The target is a tail fiber assembly protein from Enterobacterales.

Target sequence: ELVADAEQKKQSLIDAAMVNISVIQFKLQAGRKLTQEETTRLNVVLDYIDAVTATDTSIAPDVIWPELPEA

Starting nanobody, numbered sequentially along the chain: QVQLVETGGGLVQPGGSLRLSCTASGFAFLFYNMNWVRQAPGKGLEWLSGIIAIIGTTYYADSVKGRFTISRDNAKNTLYLQMNSLQPDDTAVYFCAKDKYFTEEFSPVLENFIWGQGTQVTVSS

In silico complex, binder last:
Amino acid sequence: ELVADAEQKKQSLIDAAMVNISVIQFKLQAGRKLTQEETTRLNVVLDYIDAVTATDTSIAPDVIWPELPEA
Amino acid sequence: QVQLVETGGGLVQPGGSLRLSCTASGFAFLFYNMNWVRQAPGKGLEWLSGIIAIIGTTYYADSVKGRFTISRDNAKNTLYLQMNSLQPDDTAVYFCAKDKYFTEEFSPVLENFIWGQGTQVTVSS
């Protein structure tokens, strides 16, 4: 609806994506190696964050949001 | 949209120091390896230093090892380059660069970088 509401949703989607990869983040902080599956998932989620960030909210309420592929 | 904005360049005397900053936006900064690259007048690009995502392990080209220090502040989405003992042949445009993808291994490939606009550093008496 309003552009401000769309901006709030944008931030909400980014925040949820960061939670989705939090275990991977903790593994990297602990110095553990990721599996190939974990590396692929991380890049999928990072690509999603970039797509959400690039979404044009000025056309609210007709904004089409990217979807995060399931794990 | 990825944005990298370098600041801190300027004129400095030989032997002097400068600290460059690169403010990043439009991506999850914590998860990407970051790099500094310079281009001296009439020369090609020279990779100087990199810092790995998350853990923050640092790497340096031999030409700057011991004089330059790369660091990052993930809370401020900012990359730094502390440059000490500057000499005239350090004169160049200095670029901040982001790796295009998350990688666990550090392998700087200039063709895979996303670049800032650069900041001029001039070392002259």

All structures and binding outcomes here are computational predictions, and none has been measured.

## Design 1: Y32F

Does Y32, in the nanobody's CDR1 loop, need its hydroxyl to rest against the target's L46? Predicted affinity rises without it, and Y32F enters the working design. The ring still meets L46, so a less polar side chain probably suits this leucine better.

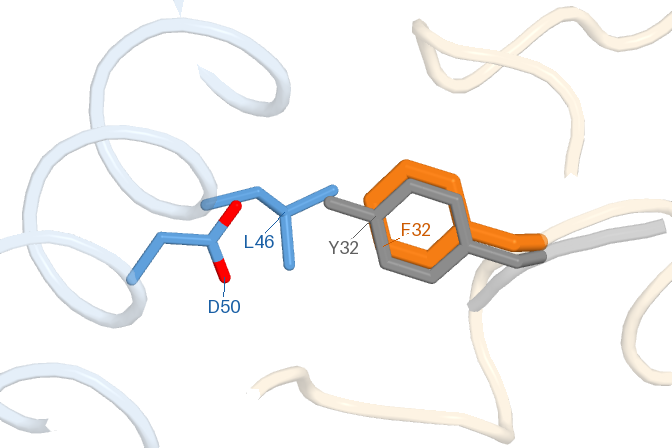
Y32F beside target L46 and D50, with the old side chain gray, the new one orange and target residues blue. Here and below, any dashes link polar atoms that lie close in one sampled model; only those that persist from model to model count as bonds in the text.

## Design 2: G26H

G26 in CDR1 only grazes the target's D50 and T53, so what does a histidine do here? The design ranks lower, and glycine stays. H26 does settle against T53, but fitting in its bulk may cost more than the contact returns.

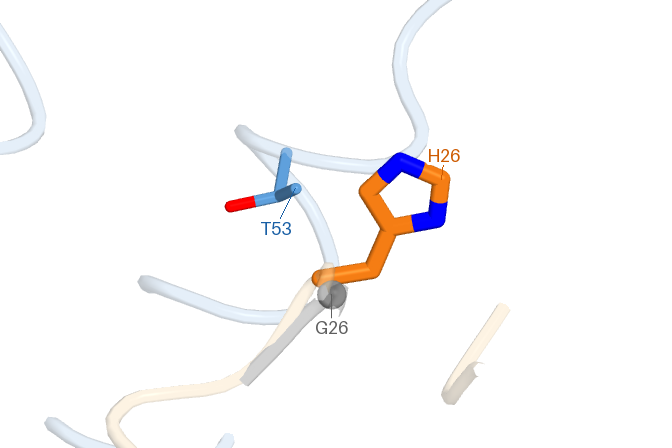
G26H beside target T53.

## Design 3: F31L

Can leucine replace CDR1's F31, which nestles among the target's I21, Q25, L42 and L46? Predicted binding is far weaker, so F31 is retained. The nanobody can no longer be placed reliably on the target, which suggests that the phenyl ring anchors it to this largely hydrophobic patch.

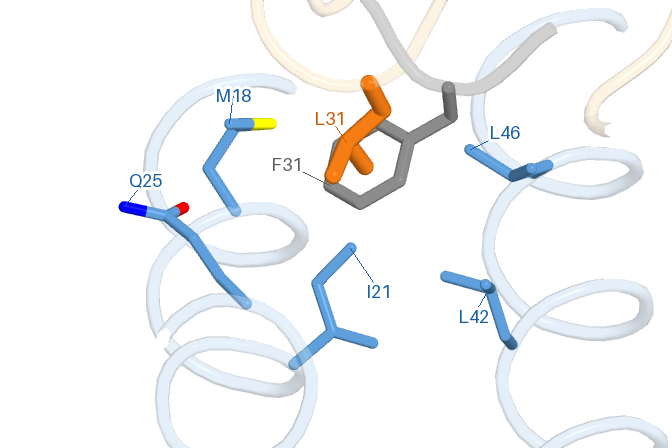
F31L with target M18, I21, Q25, L42 and L46.

## Design 4: A28K

What happens when CDR1's A28, which just brushes the target's L46 and D50, becomes lysine? The modelled interaction gets stronger, and A28K is carried forward. K28 lies along the target's M18, L46 and I49, although binder L30 loses contact with target Q25. The new partners are hydrophobic, so lysine's long hydrocarbon stem may matter more than its charge.

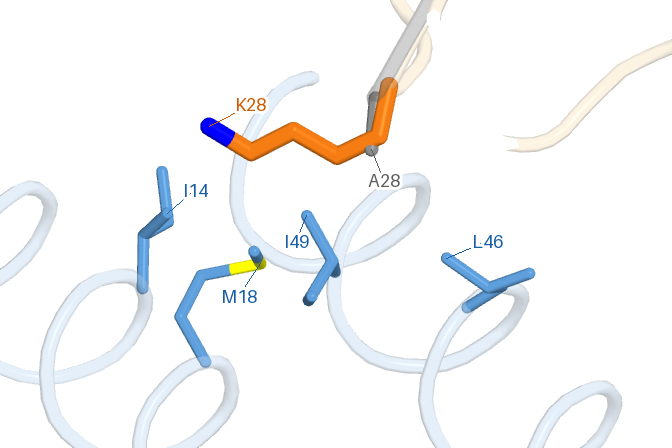
A28K with target I14, M18, L46 and I49.

## Design 5: I55V

I55 in CDR2 makes glancing contact with the target's L28; does trimming it to valine matter? Predicted affinity is about the same, and the working design keeps isoleucine. V55 has no consistent partner on the target, so the original contact probably contributes little.

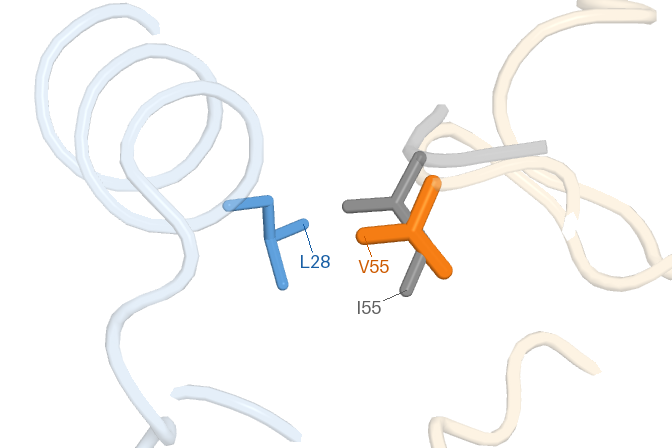
I55V beside target L28.

## Design 6: E104L

E104 in CDR3 lies against the target's L28, K33 and L34 and hydrogen-bonds to the L34 backbone. How does leucine compare? Predicted affinity falls sharply, and glutamate stays. L104 keeps only a faint touch on target L28. Its side chain cannot accept a hydrogen bond, so it likely loses the tether to this target loop, and perhaps an attraction to K33's positive charge.

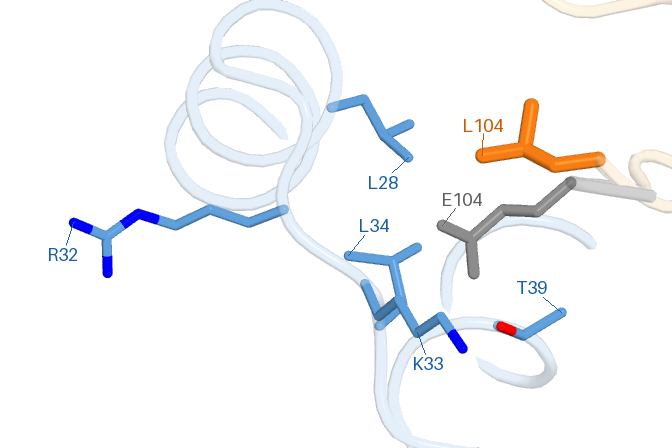
E104L with target L28, R32, K33, L34 and T39.

## Design 7: F102Y

F102 in CDR3 sits among the target's L28, L34, T39 and L42, with a backbone hydrogen bond to N43. What does tyrosine's added hydroxyl do? It is expected to reduce affinity and is not adopted. Y102 keeps the hydrogen bond but loses L34, while binder E104 loses target L28 and K33. The hydroxyl may fit poorly between the leucines and shift the loop.

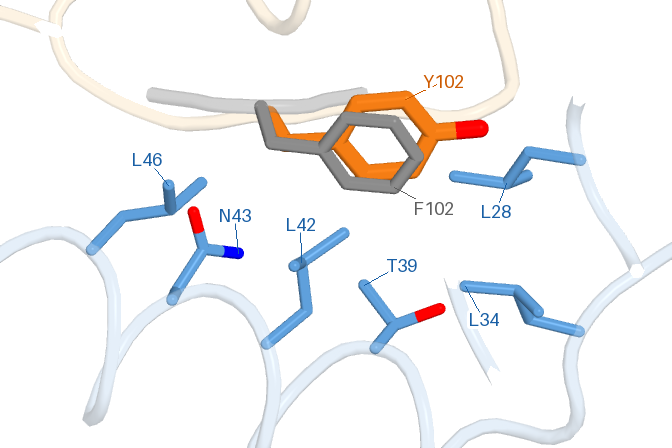
F102Y with target L28, L34, T39, L42, N43 and L46.

## Design 8: T103D

What comes of putting aspartate at CDR3's T103, which has no lasting contact with the target? The design ranks lower, so threonine remains. D103 finds no partner either, and the contacts do not explain the drop.

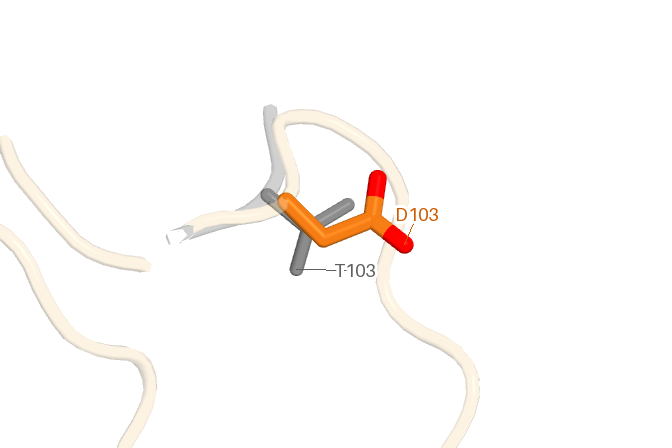
T103D, with no target residue near enough to draw.

## Design 9: Y101E

Y101 in CDR3 skims the target's N43; can glutamate take its place? Predicted binding is essentially unchanged, and the working design keeps tyrosine. E101 touches N43 just as lightly, suggesting that the ring adds little here.

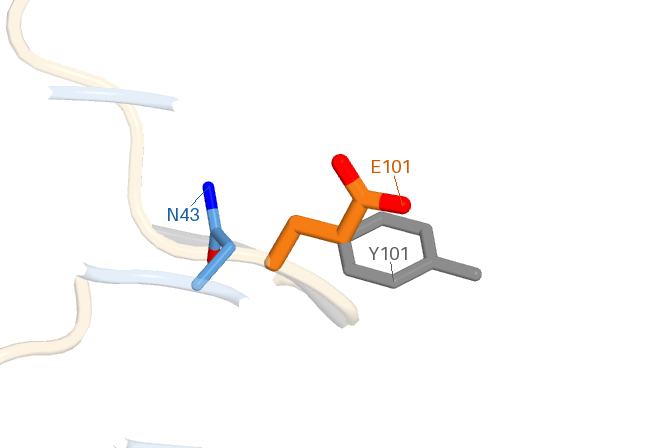
Y101E beside target N43.

## Design 10: I54F

How does phenylalanine fare in place of CDR2's I54, which leans on the target's L28 and Q29? The substitution is expected to enhance affinity, and it joins Y32F/A28K in the working design. F54 has the same partners, so the gain may come from a broad, flat ring covering them more fully.

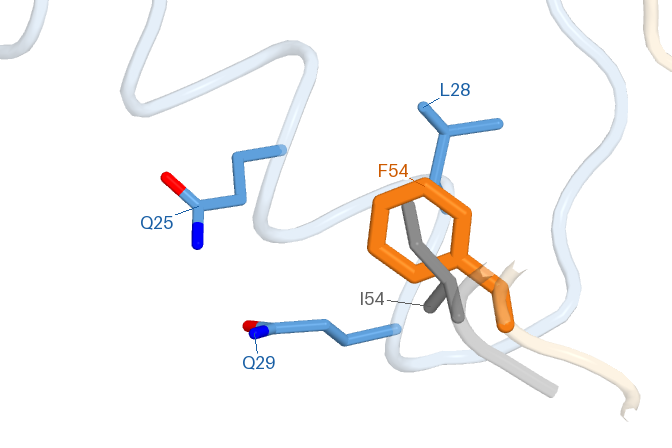
I54F with target Q25, L28 and Q29.

## Design 11: F102P

Could proline stand in for binder F102, whose ring meets the target's L28, L34, T39 and L42 while its backbone bonds to N43? The modelled interaction gets much weaker, and F102 stays. No dependable binding arrangement emerges. Proline removes the aromatic ring and the backbone NH and restricts the loop's shape, and any of these could be responsible.

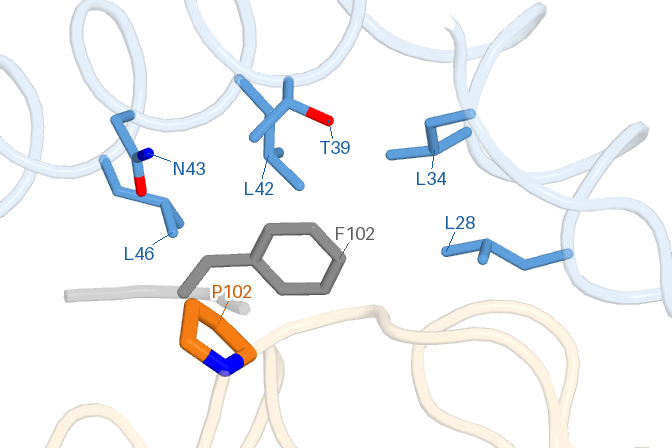
F102P with target L28, L34, T39, L42, N43 and L46.

## Design 12: F54V

Binder F54 now covers the target's L28 and Q29, so what happens with valine there? Predicted affinity falls, and phenylalanine is kept. V54 reaches the same residues, but its smaller side chain presumably buries less of their surface.

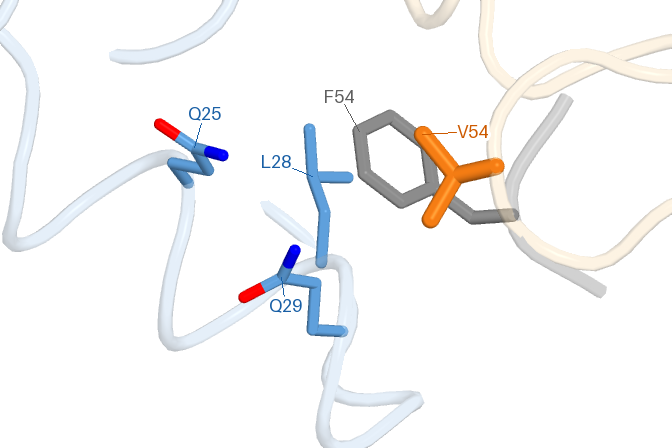
F54V with target Q25, L28 and Q29.

## Design 13: G26A

Is there room for alanine at binder G26, on the fringe of the target's D50 and T53? The design ranks about level with the working design, which retains glycine. A26 makes the same marginal contacts. A methyl group seems to be tolerated where the bulkier histidine carries a cost.

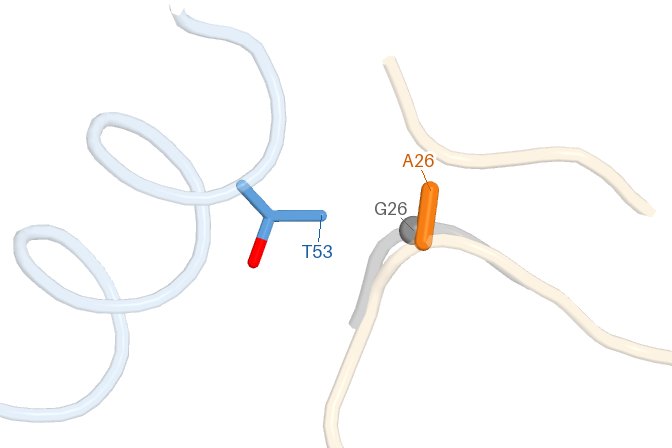
G26A beside target T53.

## Design 14: F31W

In the working design, F31 contacts the target's M18, I21, Q25, L28, L42 and L46. What does tryptophan make of this site? Predicted binding is much weaker, so F31 remains. W31 loses M18 and binder K28 loses target L46, though binder F54 gains target Q25. The larger ring probably fits poorly and nudges its neighbors out of position.

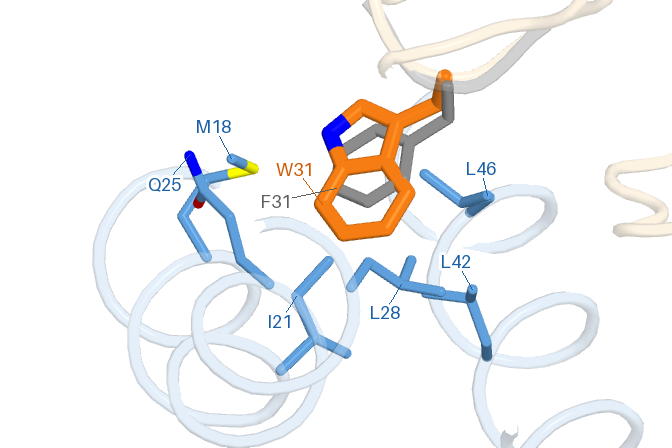
F31W with target M18, I21, Q25, L28, L42 and L46.

## Design 15: F31V

And if valine replaces binder F31 in that same patch? The design ranks far lower and is set aside. V31 reaches only target M18 and L46. Elsewhere, binder F32, F54 and I55 pick up target D50, Q25 and L28 respectively, while binder K28, F54 and F102 lose target L46, Q29 and T39. The interface appears to resettle around an underfilled site. Together with leucine and tryptophan, this points to a need for phenylalanine's particular size and shape.

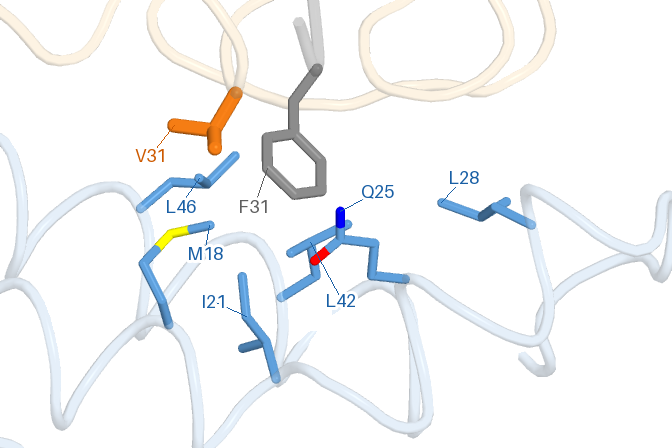
F31V with target M18, I21, Q25, L28, L42 and L46.

## Design 16: F102V

Can valine do the job of binder F102 against the target's L28, L34, T39 and L42? The modelled interaction gets weaker, and the substitution is dropped. V102 holds only L42 and the backbone bond to target N43. Binder E104 gains target T39 but loses L28 and L34, hydrogen bond included. As with tyrosine, the disturbance suggests that F102 helps position E104.

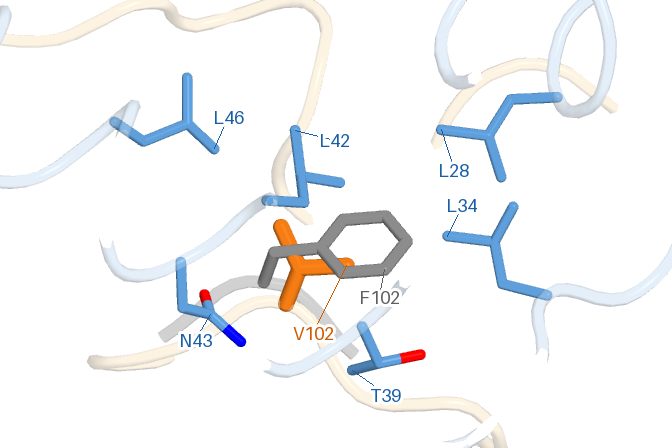
F102V with target L28, L34, T39, L42, N43 and L46.

## Design 17: F54Y

What if binder F54, resting on the target's L28 and Q29, becomes tyrosine? Predicted affinity falls, so phenylalanine stays. Y54 keeps those partners and adds target Q25, so contacts alone do not account for the result. The hydroxyl may give up water without gaining a hydrogen bond in return.

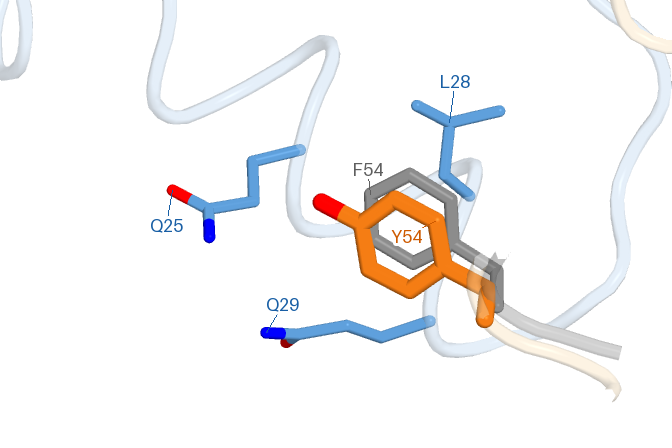
F54Y with target Q25, L28 and Q29.

## What this target wants

The best design overall is A28K/Y32F/I54F, which ranks far higher than the starting nanobody and has a confidently predicted interface.

Final sequence: QVQLVETGGGLVQPGGSLRLSCTASGFKFLFFNMNWVRQAPGKGLEWLSGIIAFIGTTYYADSVKGRFTISRDNAKNTLYLQMNSLQPDDTAVYFCAKDKYFTEEFSPVLENFIWGQGTQVTVSS

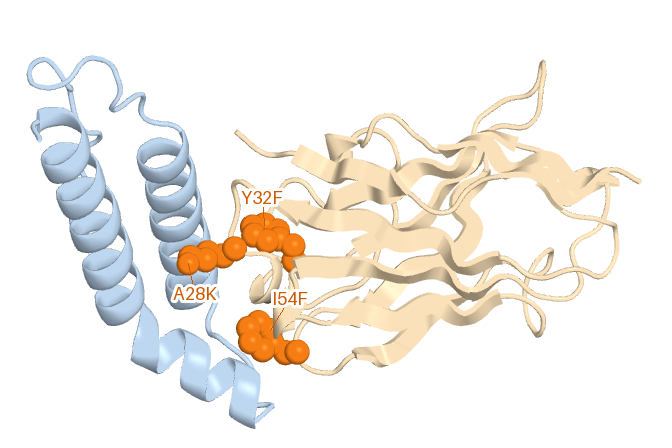
The final complex, with the target pale blue, the nanobody pale orange and the A28K/Y32F/I54F side chains as orange spheres.

The predictions favor phenylalanines at binder positions 31 and 102, set against the target's largely hydrophobic helical surface, with the backbone at 102 bonding to target N43. They also favor glutamate at 104, hydrogen-bonded to the backbone of target L34. Around this core, they prefer lysine's long side chain at 28, reaching target M18, L46 and I49, and phenylalanines at 32 and 54.

They argue against resizing the binder's ring at 31, using tyrosine at 32, 54 or 102, shrinking 54 or 102 to valine, and placing proline at 102 or leucine at 104. The substitutions tried at the peripheral positions 26, 55, 101 and 103 bring no predicted gain, and among them histidine at 26 and aspartate at 103 are the ones to avoid.